Designing an antibody against a biotin carboxyl carrier protein

The target is the biotin carboxyl carrier protein subunit of acetyl-CoA carboxylase from Bacillales.

Target sequence: MENLTAMMAGSVWKCLVSVGDEISSDQDYVILESMKMEIPHTAPYKCKVVNVFVNEGDFVNEGDSLIQVEKLG

Starting antibody Fv, numbered sequentially along each chain: VH: QVQLVQSGAEVKKPGASVKVSCKASGYTFTDYGIHWVRQAPGQGLEWMGRINPLNGIAKYAPRLQDRVTMTRDTSTSTVYMELSSLRSEDTAVYYCARKSPDDETSLSGMAYWGQGTTVTVSS VL: DVVMTQSPLSLPVTLGQPASISCKSSQSLLDSLGDNSLNWFQQRPGQSPRRLIYKASNLDSGVPDRFSGSGSGTDFTLKISRVEAEDVGVYYCMQSLFSPPTFGQGTRLEIK

The predicted pose of the binder on its target:
């Protein structure tokens, strides 16, 4: 299991996944807004979402956990 | 191995639509997102969008979002890009692309490319 | 959108000589993990693009080591230590930190 974290501080503009979802490599799971720009956070590998730690509108700091995943395949 | 094979060249009139296909083989189709990028004659590259083949959710470049639709058919391992209300400036080569399995360090990796599909829009 | 500016736009080079291409971003591409989401692509005449470099300085698998990338933040450079005939083509930088991903306008490398 692995936590996927924020690349920079920002607001959670979109949360695109729920617990139990399977997501592919390169799939967006969270989009942060910072400096008036979108910063998509994408899955590095095919995985299953085990936990979601954020809601849309939340502020996160760099390095904060966004979701927890279990690598598939 | 990994292949992305695109549909053939298209000639369209302004105002029409075009639908380009990209058939994937050599890997598990739903494991990787597919990007679309176009290149007008003698010009650079423009990212059009990305589709998640597992759930069919797409993200589009803001400049094109009103005219582009991306879909997929998991039974044939094929993604589609449809561009509507065509204009002469949409004349371009259209590419589909996917990242390398060994490249987990790129957020928008485009390592494997289709052969390209020429779309010509002329009156 | 993040603007990527390449220079030069045309680069005639003598075989065996070095080449250097600059790419500048309108926003910093450096993230909190110390990575720069900057990619370099090569497009040979009549071919699809091929990625050479990711995260500013990492060579993609199978790319000759005469290619190297450097830079951080907003300023990036692609270098070819000794240009070969097969290196003819157009080179593009692309940022992949901000949506939408955006490309530089390209640098055409040719043998003079």
């Amino acid at each position: 299991m692995e936590n996927l974290t924020a690349m920079m501080a920002g607001s959670v503009w979109k949360c695109l996944v729920s617990v139990g979802d399977e997501i592919s490599s390169d799939q967006d799971y969270v989009i942060l807004e910072s400096m008036k720009m979108e910063i998509p956070h994408t899955a590095p590998y095919k995985c299953k979402v085990v936990n979601v730690f954020v809601n849309e509108g939340d502020f996160v700091n760099e390095g904060d956990s966004l979701i927890q995943v279990e690598k598939l395949g | 191995q990994v292949q992305l094979v695109q549909s053939g060249a298209e000639v369209k009139k302004p105002g029409a639509s075009v639908k380009v296909s990209c058939k994937a083989s050599g890997y598990t189709f739903t494991d990787y997102g597919i990007h679309w990028v176009r290149q007008a004659p003698g010009q650079g590259l423009e990212w059009m969008g990305r589709i998640n083949p597992l759930n069919g959710i797409a993200k589009y470049a803001p400049r094109l979002q009103d005219r582009v639709t991306m879909t997929r058919d998991t039974s044939t391992s094929t993604v589609y890009m449809e561009l509507s209300s065509l204009r002469s400036e949409d004349t371009a080569v259209y590419y589909c692309a996917r990242k390398s399995p060994d490249d987990e360090t790129s957020l928008s990796g485009m390592a494997y490319w289709g052969q390209g599909t020429t779309v010509t829009v002329s009156s | 959108d993040v603007v990527m500016t390449q220079s030069p736009l045309s680069l005639p080079v003598t075989l065996g000589q070095p080449a250097s291409i600059s790419c500048k971003s309108s926003q910093s591409l450096l993230d909190s993990l110390g990575d720069n989401s900057l990619n370099w692509f090569q497009q040979r005449p009549g071919q699809s693009p091929r990625r050479l470099i990711y995260k500013a300085s990492n060579l993609d698998s199978g790319v000759p080591d005469r290619f190297s990338g450097s830079g951080s933040g907003t300023d990036f450079t692609l270098k070819i230590s000794r240009v070969e005939a097969e290196d003819v083509g157009v080179y593009y930088c692309m940022q992949s930190l901000f949506s939408p991903p955006t490309f530089g306008q390209g640098t055409r490398l040719e043998i003079k």

All structures and binding effects described here are computed predictions, not measurements.

1. In what direction, if any, would heavy-chain Ser106Thr with light-chain Asn36Met and Phe98Ile move binding? Downward, by prediction, so the starting design remains the incumbent. Light-chain Phe98 rests against target Met35, Met37 and Ile39, while the other two positions contribute little contact. A smaller side chain may cover that hydrophobic patch less well, but the variant has no reliable pose to confirm this.

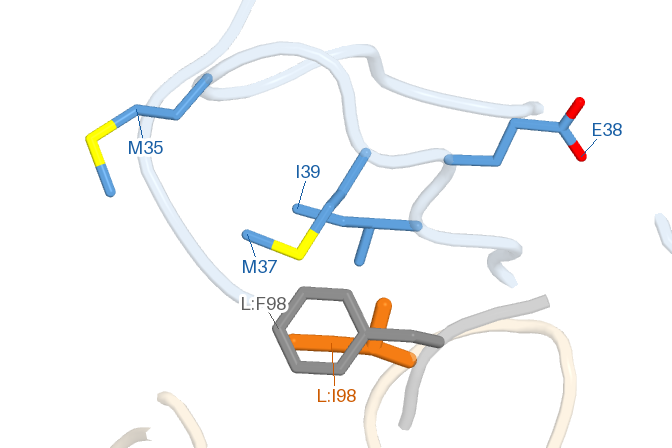
Light-chain Phe98Ile is shown with the old side chain gray, the new one orange, and target Met35, Met37, Glu38 and Ile39 blue. Only one of the repeated predictions is pictured each time, with dashes for its possible hydrogen bonds; the text goes by what most predictions agree on, which may be fewer bonds.

2. Is there any binding benefit from heavy-chain Gly33Ala with light-chain Asn58Thr and Ser99Gly? None; the set is a predicted liability. In the incumbent, heavy-chain Gly33 and light-chain Ser99 form backbone hydrogen bonds with target Ser25 and Glu38, respectively. Alanine's methyl group might crowd the approach to Ser25, though the new contacts are uncertain.

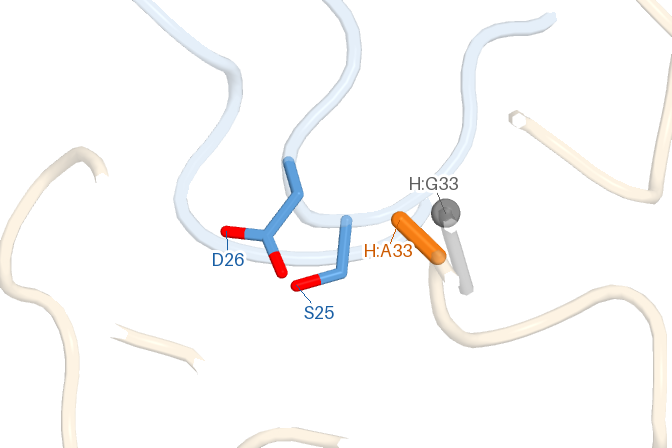
Heavy-chain Gly33Ala appears beside target Ser25 and Asp26.

3. Is binding diminished in the variant with heavy-chain Tyr32Met and Gly33Arg plus light-chain Ser32Ala? Yes, predicted binding is diminished. Both original heavy-chain residues meet target Ser25, and light-chain Ser32 hydrogen-bonds to the target Met7 backbone. The variant cannot be placed with confidence, but arginine may be too bulky for the glycine's spot.

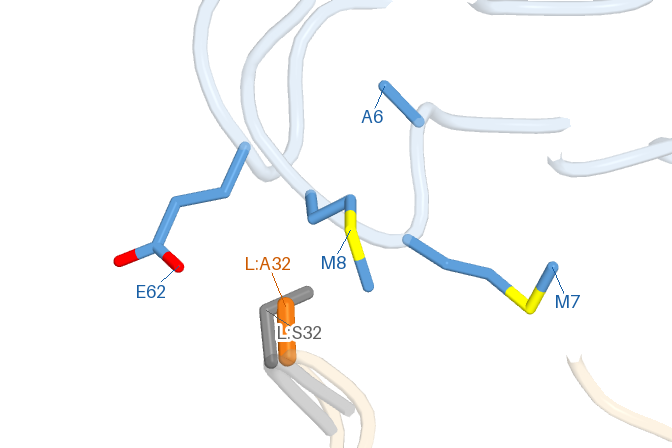
Light-chain Ser32Ala is overlaid on the earlier pose near target Met7 and Glu62.

4. How should the variant with heavy-chain Ser106Gln and light-chain Asp31Tyr rank against the incumbent? Above it in predicted binding, so both changes are kept. Tyrosine lies against target Met7 as aspartate did, and an aromatic ring plausibly suits methionine better. Heavy-chain 106 shifts from grazing target Asp26 to grazing Thr42. Light-chain Ser32 and Leu33 gain backbone hydrogen bonds to target Glu62, although Ser32 loses one bond to Met7.

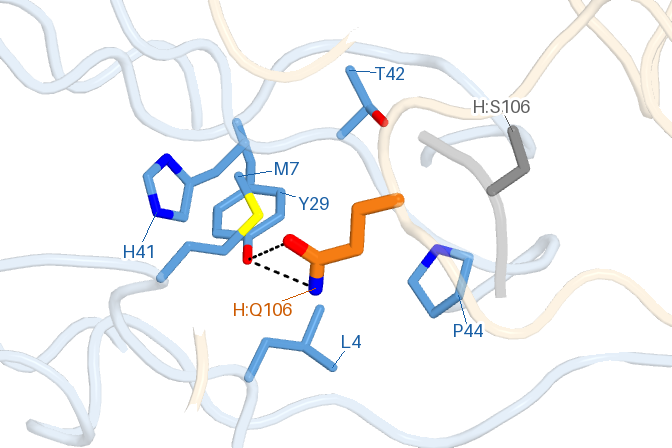
Heavy-chain Ser106Gln appears near target Tyr29 and Thr42, with the old binder laid onto the new pose.

5. Which way, if at all, would heavy-chain Asn55Ser and Gln106Gly with light-chain Tyr31Asp move binding? Sharply downward, in the prediction. The two heavy-chain residues only brush the target in the incumbent, whereas light-chain Tyr31 covers target Met7. Losing the ring is a plausible cause, but no dependable pose shows what replaces it.

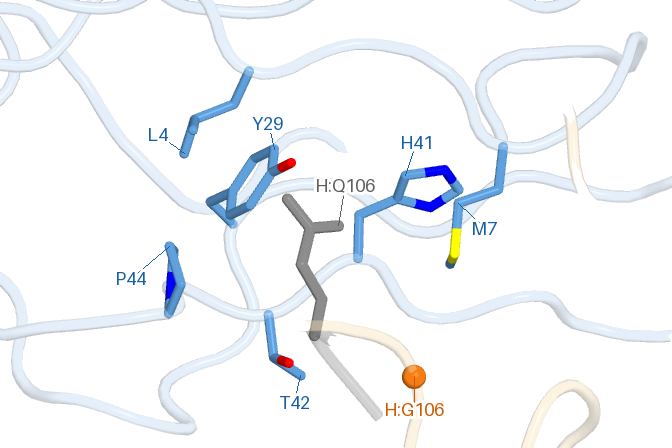
Heavy-chain Gln106Gly is drawn with target Met7, Tyr29 and Thr42.

6. Does binding benefit from light-chain Ser32Tyr and Phe98Asn? No, the pair is a large predicted liability. The Ser32 backbone bonds to target Met7 and Glu62, and Phe98 sits among target Met8, Met35, Met37 and Ile39. The new arrangement is unresolved, but polar asparagine seems a poor match for that greasy surface.

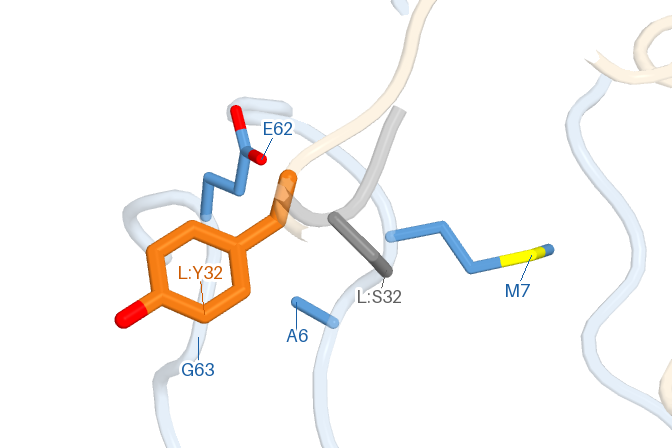
Light-chain Ser32Tyr is superimposed on the earlier pose beside target Met7 and Glu62.

7. Is binding diminished by heavy-chain Leu54Thr and Glu104Gln with light-chain Ser99Gly? No; predicted binding is greatly enhanced, and this variant becomes the incumbent. Heavy-chain Thr54 gives up leucine's packing against target Ile23 and Ser24. Gln104 skims target Pro44, Tyr45 and Lys71, where glutamate had no steady contact. Light-chain Gly99 loses contact with target Pro40 but keeps the backbone bond to Glu38. Elsewhere, heavy-chain Thr30 gains a bond to target Ser24, and heavy-chain Gln106 now bonds to the target Thr5 backbone and leans on Tyr29. Removing a charge may help the third heavy-chain loop settle, though no change is tested alone.

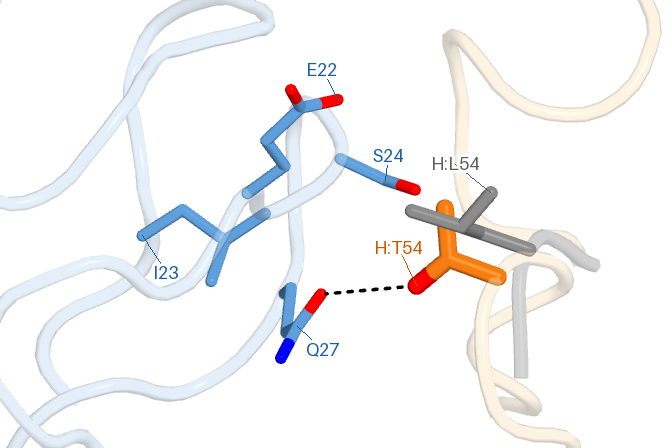
Heavy-chain Leu54Thr is shown near target Glu22, Ile23 and Ser24.

8. Where does the variant with heavy-chain Gln104Glu and Gln106Pro plus light-chain Ser37Ala rank against the incumbent? Far below it in modelled binding. Heavy-chain Gln106 hydrogen-bonds with target Thr5, Tyr29 and Thr42. Proline lacks both its side-chain amide and its backbone NH, so it probably disrupts this network. The restored charge at heavy-chain 104 may also matter; no trustworthy pose emerges.

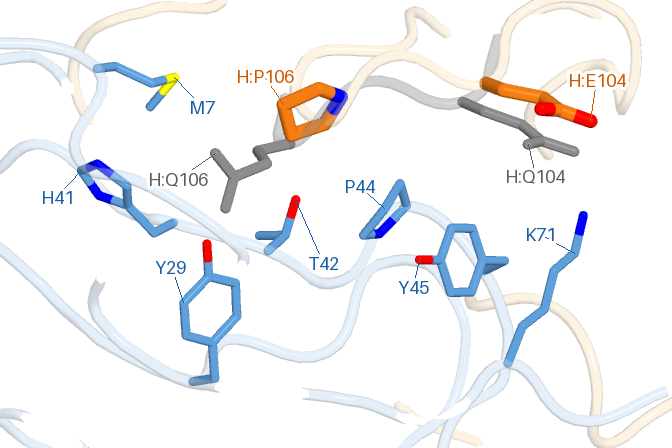
Heavy-chain Gln106Pro and Gln104Glu appear with target Tyr29, Thr42, Pro44 and Tyr45.

9. In what direction would heavy-chain Asn52Asp, Thr54Leu and Thr105Ser move binding? Upward, by prediction, and all three carry forward. Asp52 keeps asparagine's hydrogen bond to target Ser24 and trades one with Gln27 for one with the Ser24 backbone, a role suited to a carboxylate acceptor. Restored Leu54 nestles against target Glu22, Ile23 and Lys46, while Ser105 stays peripheral. Heavy-chain Lys59 adds a salt bridge to target Asp28, though heavy-chain Thr30 loses its bond to Ser24. Credit belongs to the set.

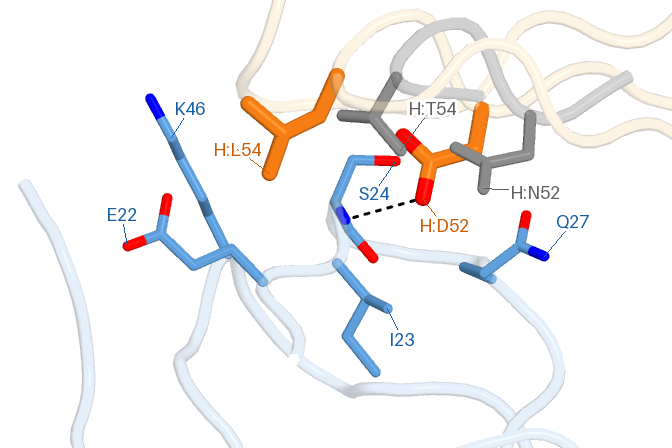
Heavy-chain Asn52Asp and Thr54Leu are drawn with target Glu22, Ile23, Ser24, Gln27 and Lys46.

10. Any binding benefit from heavy-chain Gly33Leu and Asn55Val with light-chain Tyr31Val? None; they are a severe computed liability. Heavy-chain Gly33 and Asn55 bond to the target backbone at Ser25 and Glu22. Leucine may obstruct the first bond, and valine's side chain cannot make the second. The ring against target Met7 also disappears, and the variant's placement is uncertain.

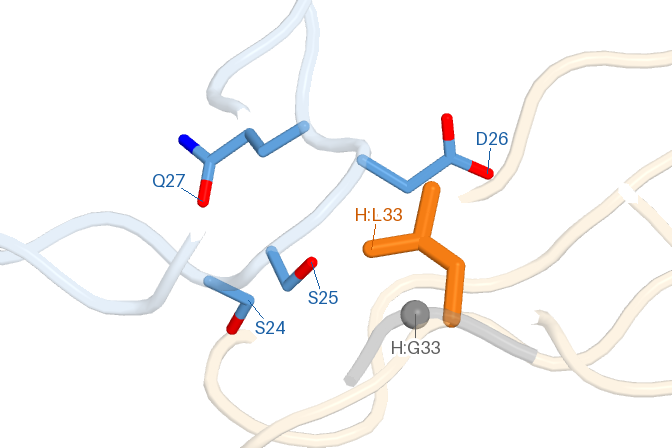
Heavy-chain Gly33Leu is shown beside target Ser24 through Gln27.

11. Is binding diminished with heavy-chain Ser105Leu and light-chain Tyr31Arg? Yes, it is predicted to fall steeply. Ser105 only grazes target Thr42 and Pro44, while Tyr31 rests on target Met7. Arginine may suit methionine poorly, or leucine may crowd the loop; there is no firm pose from which to judge.

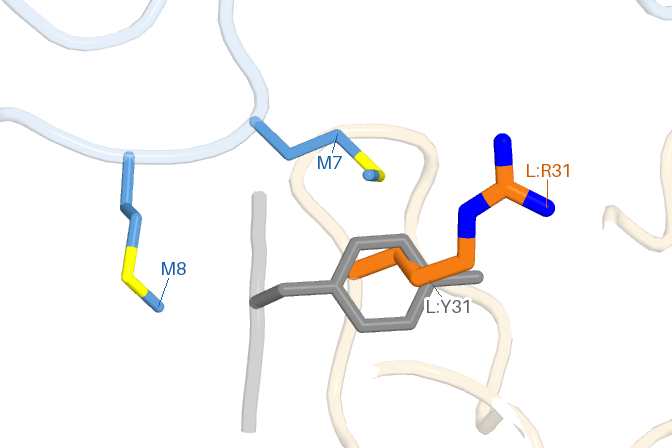
Light-chain Tyr31Arg appears next to target Met7 and Met8.

12. How does the variant with heavy-chain Asp31Glu and Gln106Asn plus light-chain Ser32Arg rank against the incumbent? Far below it in predicted binding. Heavy-chain Glu31 still touches target Lys46 but loses the salt bridge. Asn106 bonds to target Pro40 and Thr42 but no longer reaches Thr5 or Tyr29. Light-chain Arg32 picks up Thr5 while losing the backbone bond to target Met7. The heavy-chain changes preserve chemistry, which suggests that side-chain length matters.

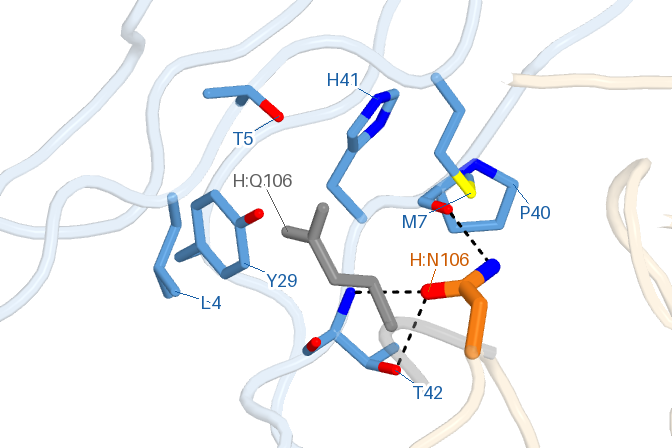
Heavy-chain Gln106Asn is shown among target Thr5, Tyr29, Pro40 and Thr42.

13. Which way would heavy-chain Asp52Asn with light-chain Tyr31Asp and Gly34Gln move binding? Far downward, as modelled. Heavy-chain Asn52 regains the bond to target Gln27 but loses the one to the Ser24 backbone. Light-chain Asp31 still meets target Met7, and position 34 has no steady contact either way. Heavy-chain Thr30 and Leu54 also release target Lys46. Both reversions keep their partners, so the kind of contact may count more than its presence.

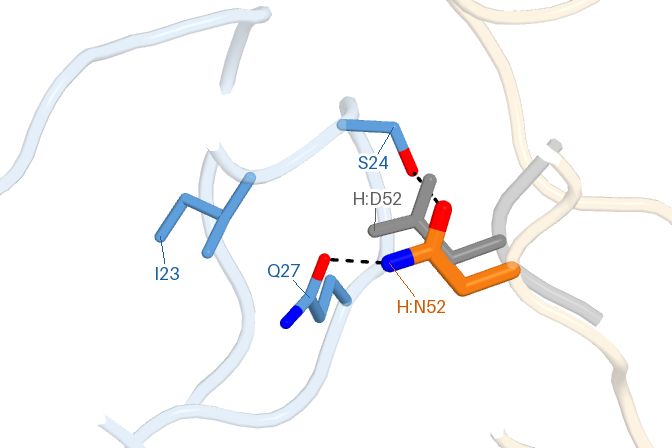
Heavy-chain Asp52Asn is drawn near target Ile23, Ser24 and Gln27.

14. Is there a binding benefit from heavy-chain Asp52Asn and Ser108Asn with light-chain Tyr31Glu? No, a large loss is predicted. The changes affect heavy-chain hydrogen bonds to target Ser24 and Asp26, and again replace the ring beside target Met7 with an acid. Any could contribute, and the new contacts cannot be read reliably.

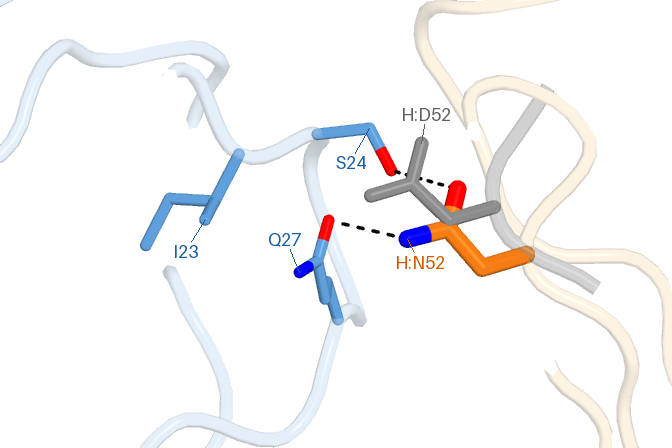
Target Ile23, Ser24 and Gln27 are shown around heavy-chain Asp52Asn.

15. Is binding diminished by heavy-chain Arg50Gly and Gln106Thr? Yes, greatly, according to the prediction. Arg50 bonds to the target Asp26 backbone and forms a salt bridge with Asp28. Glycine removes that positive charge, and threonine is probably too short for glutamine's contacts with target Thr5 and Tyr29, although no convincing pose is available.

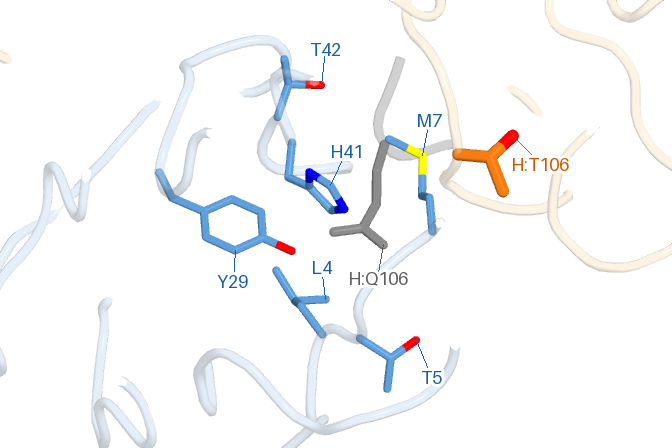
Heavy-chain Gln106Thr is overlaid on the earlier pose near target Thr5, Tyr29 and Thr42.

The best design is variant 9, predicted to bind far better than the start. It carries heavy-chain Asn52Asp, Glu104Gln, Thr105Ser and Ser106Gln, with light-chain Asp31Tyr and Ser99Gly.

Final sequence: VH: QVQLVQSGAEVKKPGASVKVSCKASGYTFTDYGIHWVRQAPGQGLEWMGRIDPLNGIAKYAPRLQDRVTMTRDTSTSTVYMELSSLRSEDTAVYYCARKSPDDQSQLSGMAYWGQGTTVTVSS VL: DVVMTQSPLSLPVTLGQPASISCKSSQSLLYSLGDNSLNWFQQRPGQSPRRLIYKASNLDSGVPDRFSGSGSGTDFTLKISRVEAEDVGVYYCMQSLFGPPTFGQGTRLEIK

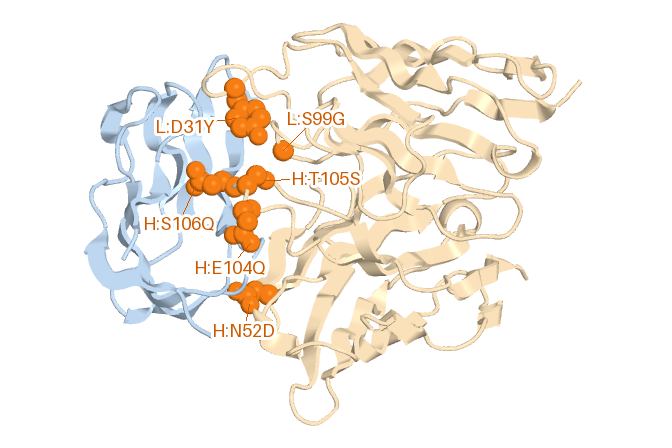
The final complex shows the target in pale blue and the binder in pale orange, with side chains that differ from the start as orange spheres.

Because the changes come in groups, this target's preferences at each position are inferences. Along target Glu22 to Asp28, the predictions favor a closely fitted, mostly polar heavy chain: Gly33 against Ser25, Asp52 bonding to Ser24, Ser108 bonding to Asp26, and positive Arg50 and Lys59 facing Asp28. They also favor heavy-chain Asp31 opposite target Lys46, neutral Gln104, and Gln106, long enough to link target Thr5, Tyr29 and Thr42.

For the target's methionine-rich surface, they favor light-chain aromatics, Tyr31 on Met7 and Phe98 on Met37 and Ile39, with small Ser32 and Gly99 supplying backbone bonds. They argue against enlarging heavy-chain Gly33 or light-chain Ser32, shortening heavy-chain Arg50 or Gln106, and replacing either light-chain ring with a smaller or charged side chain.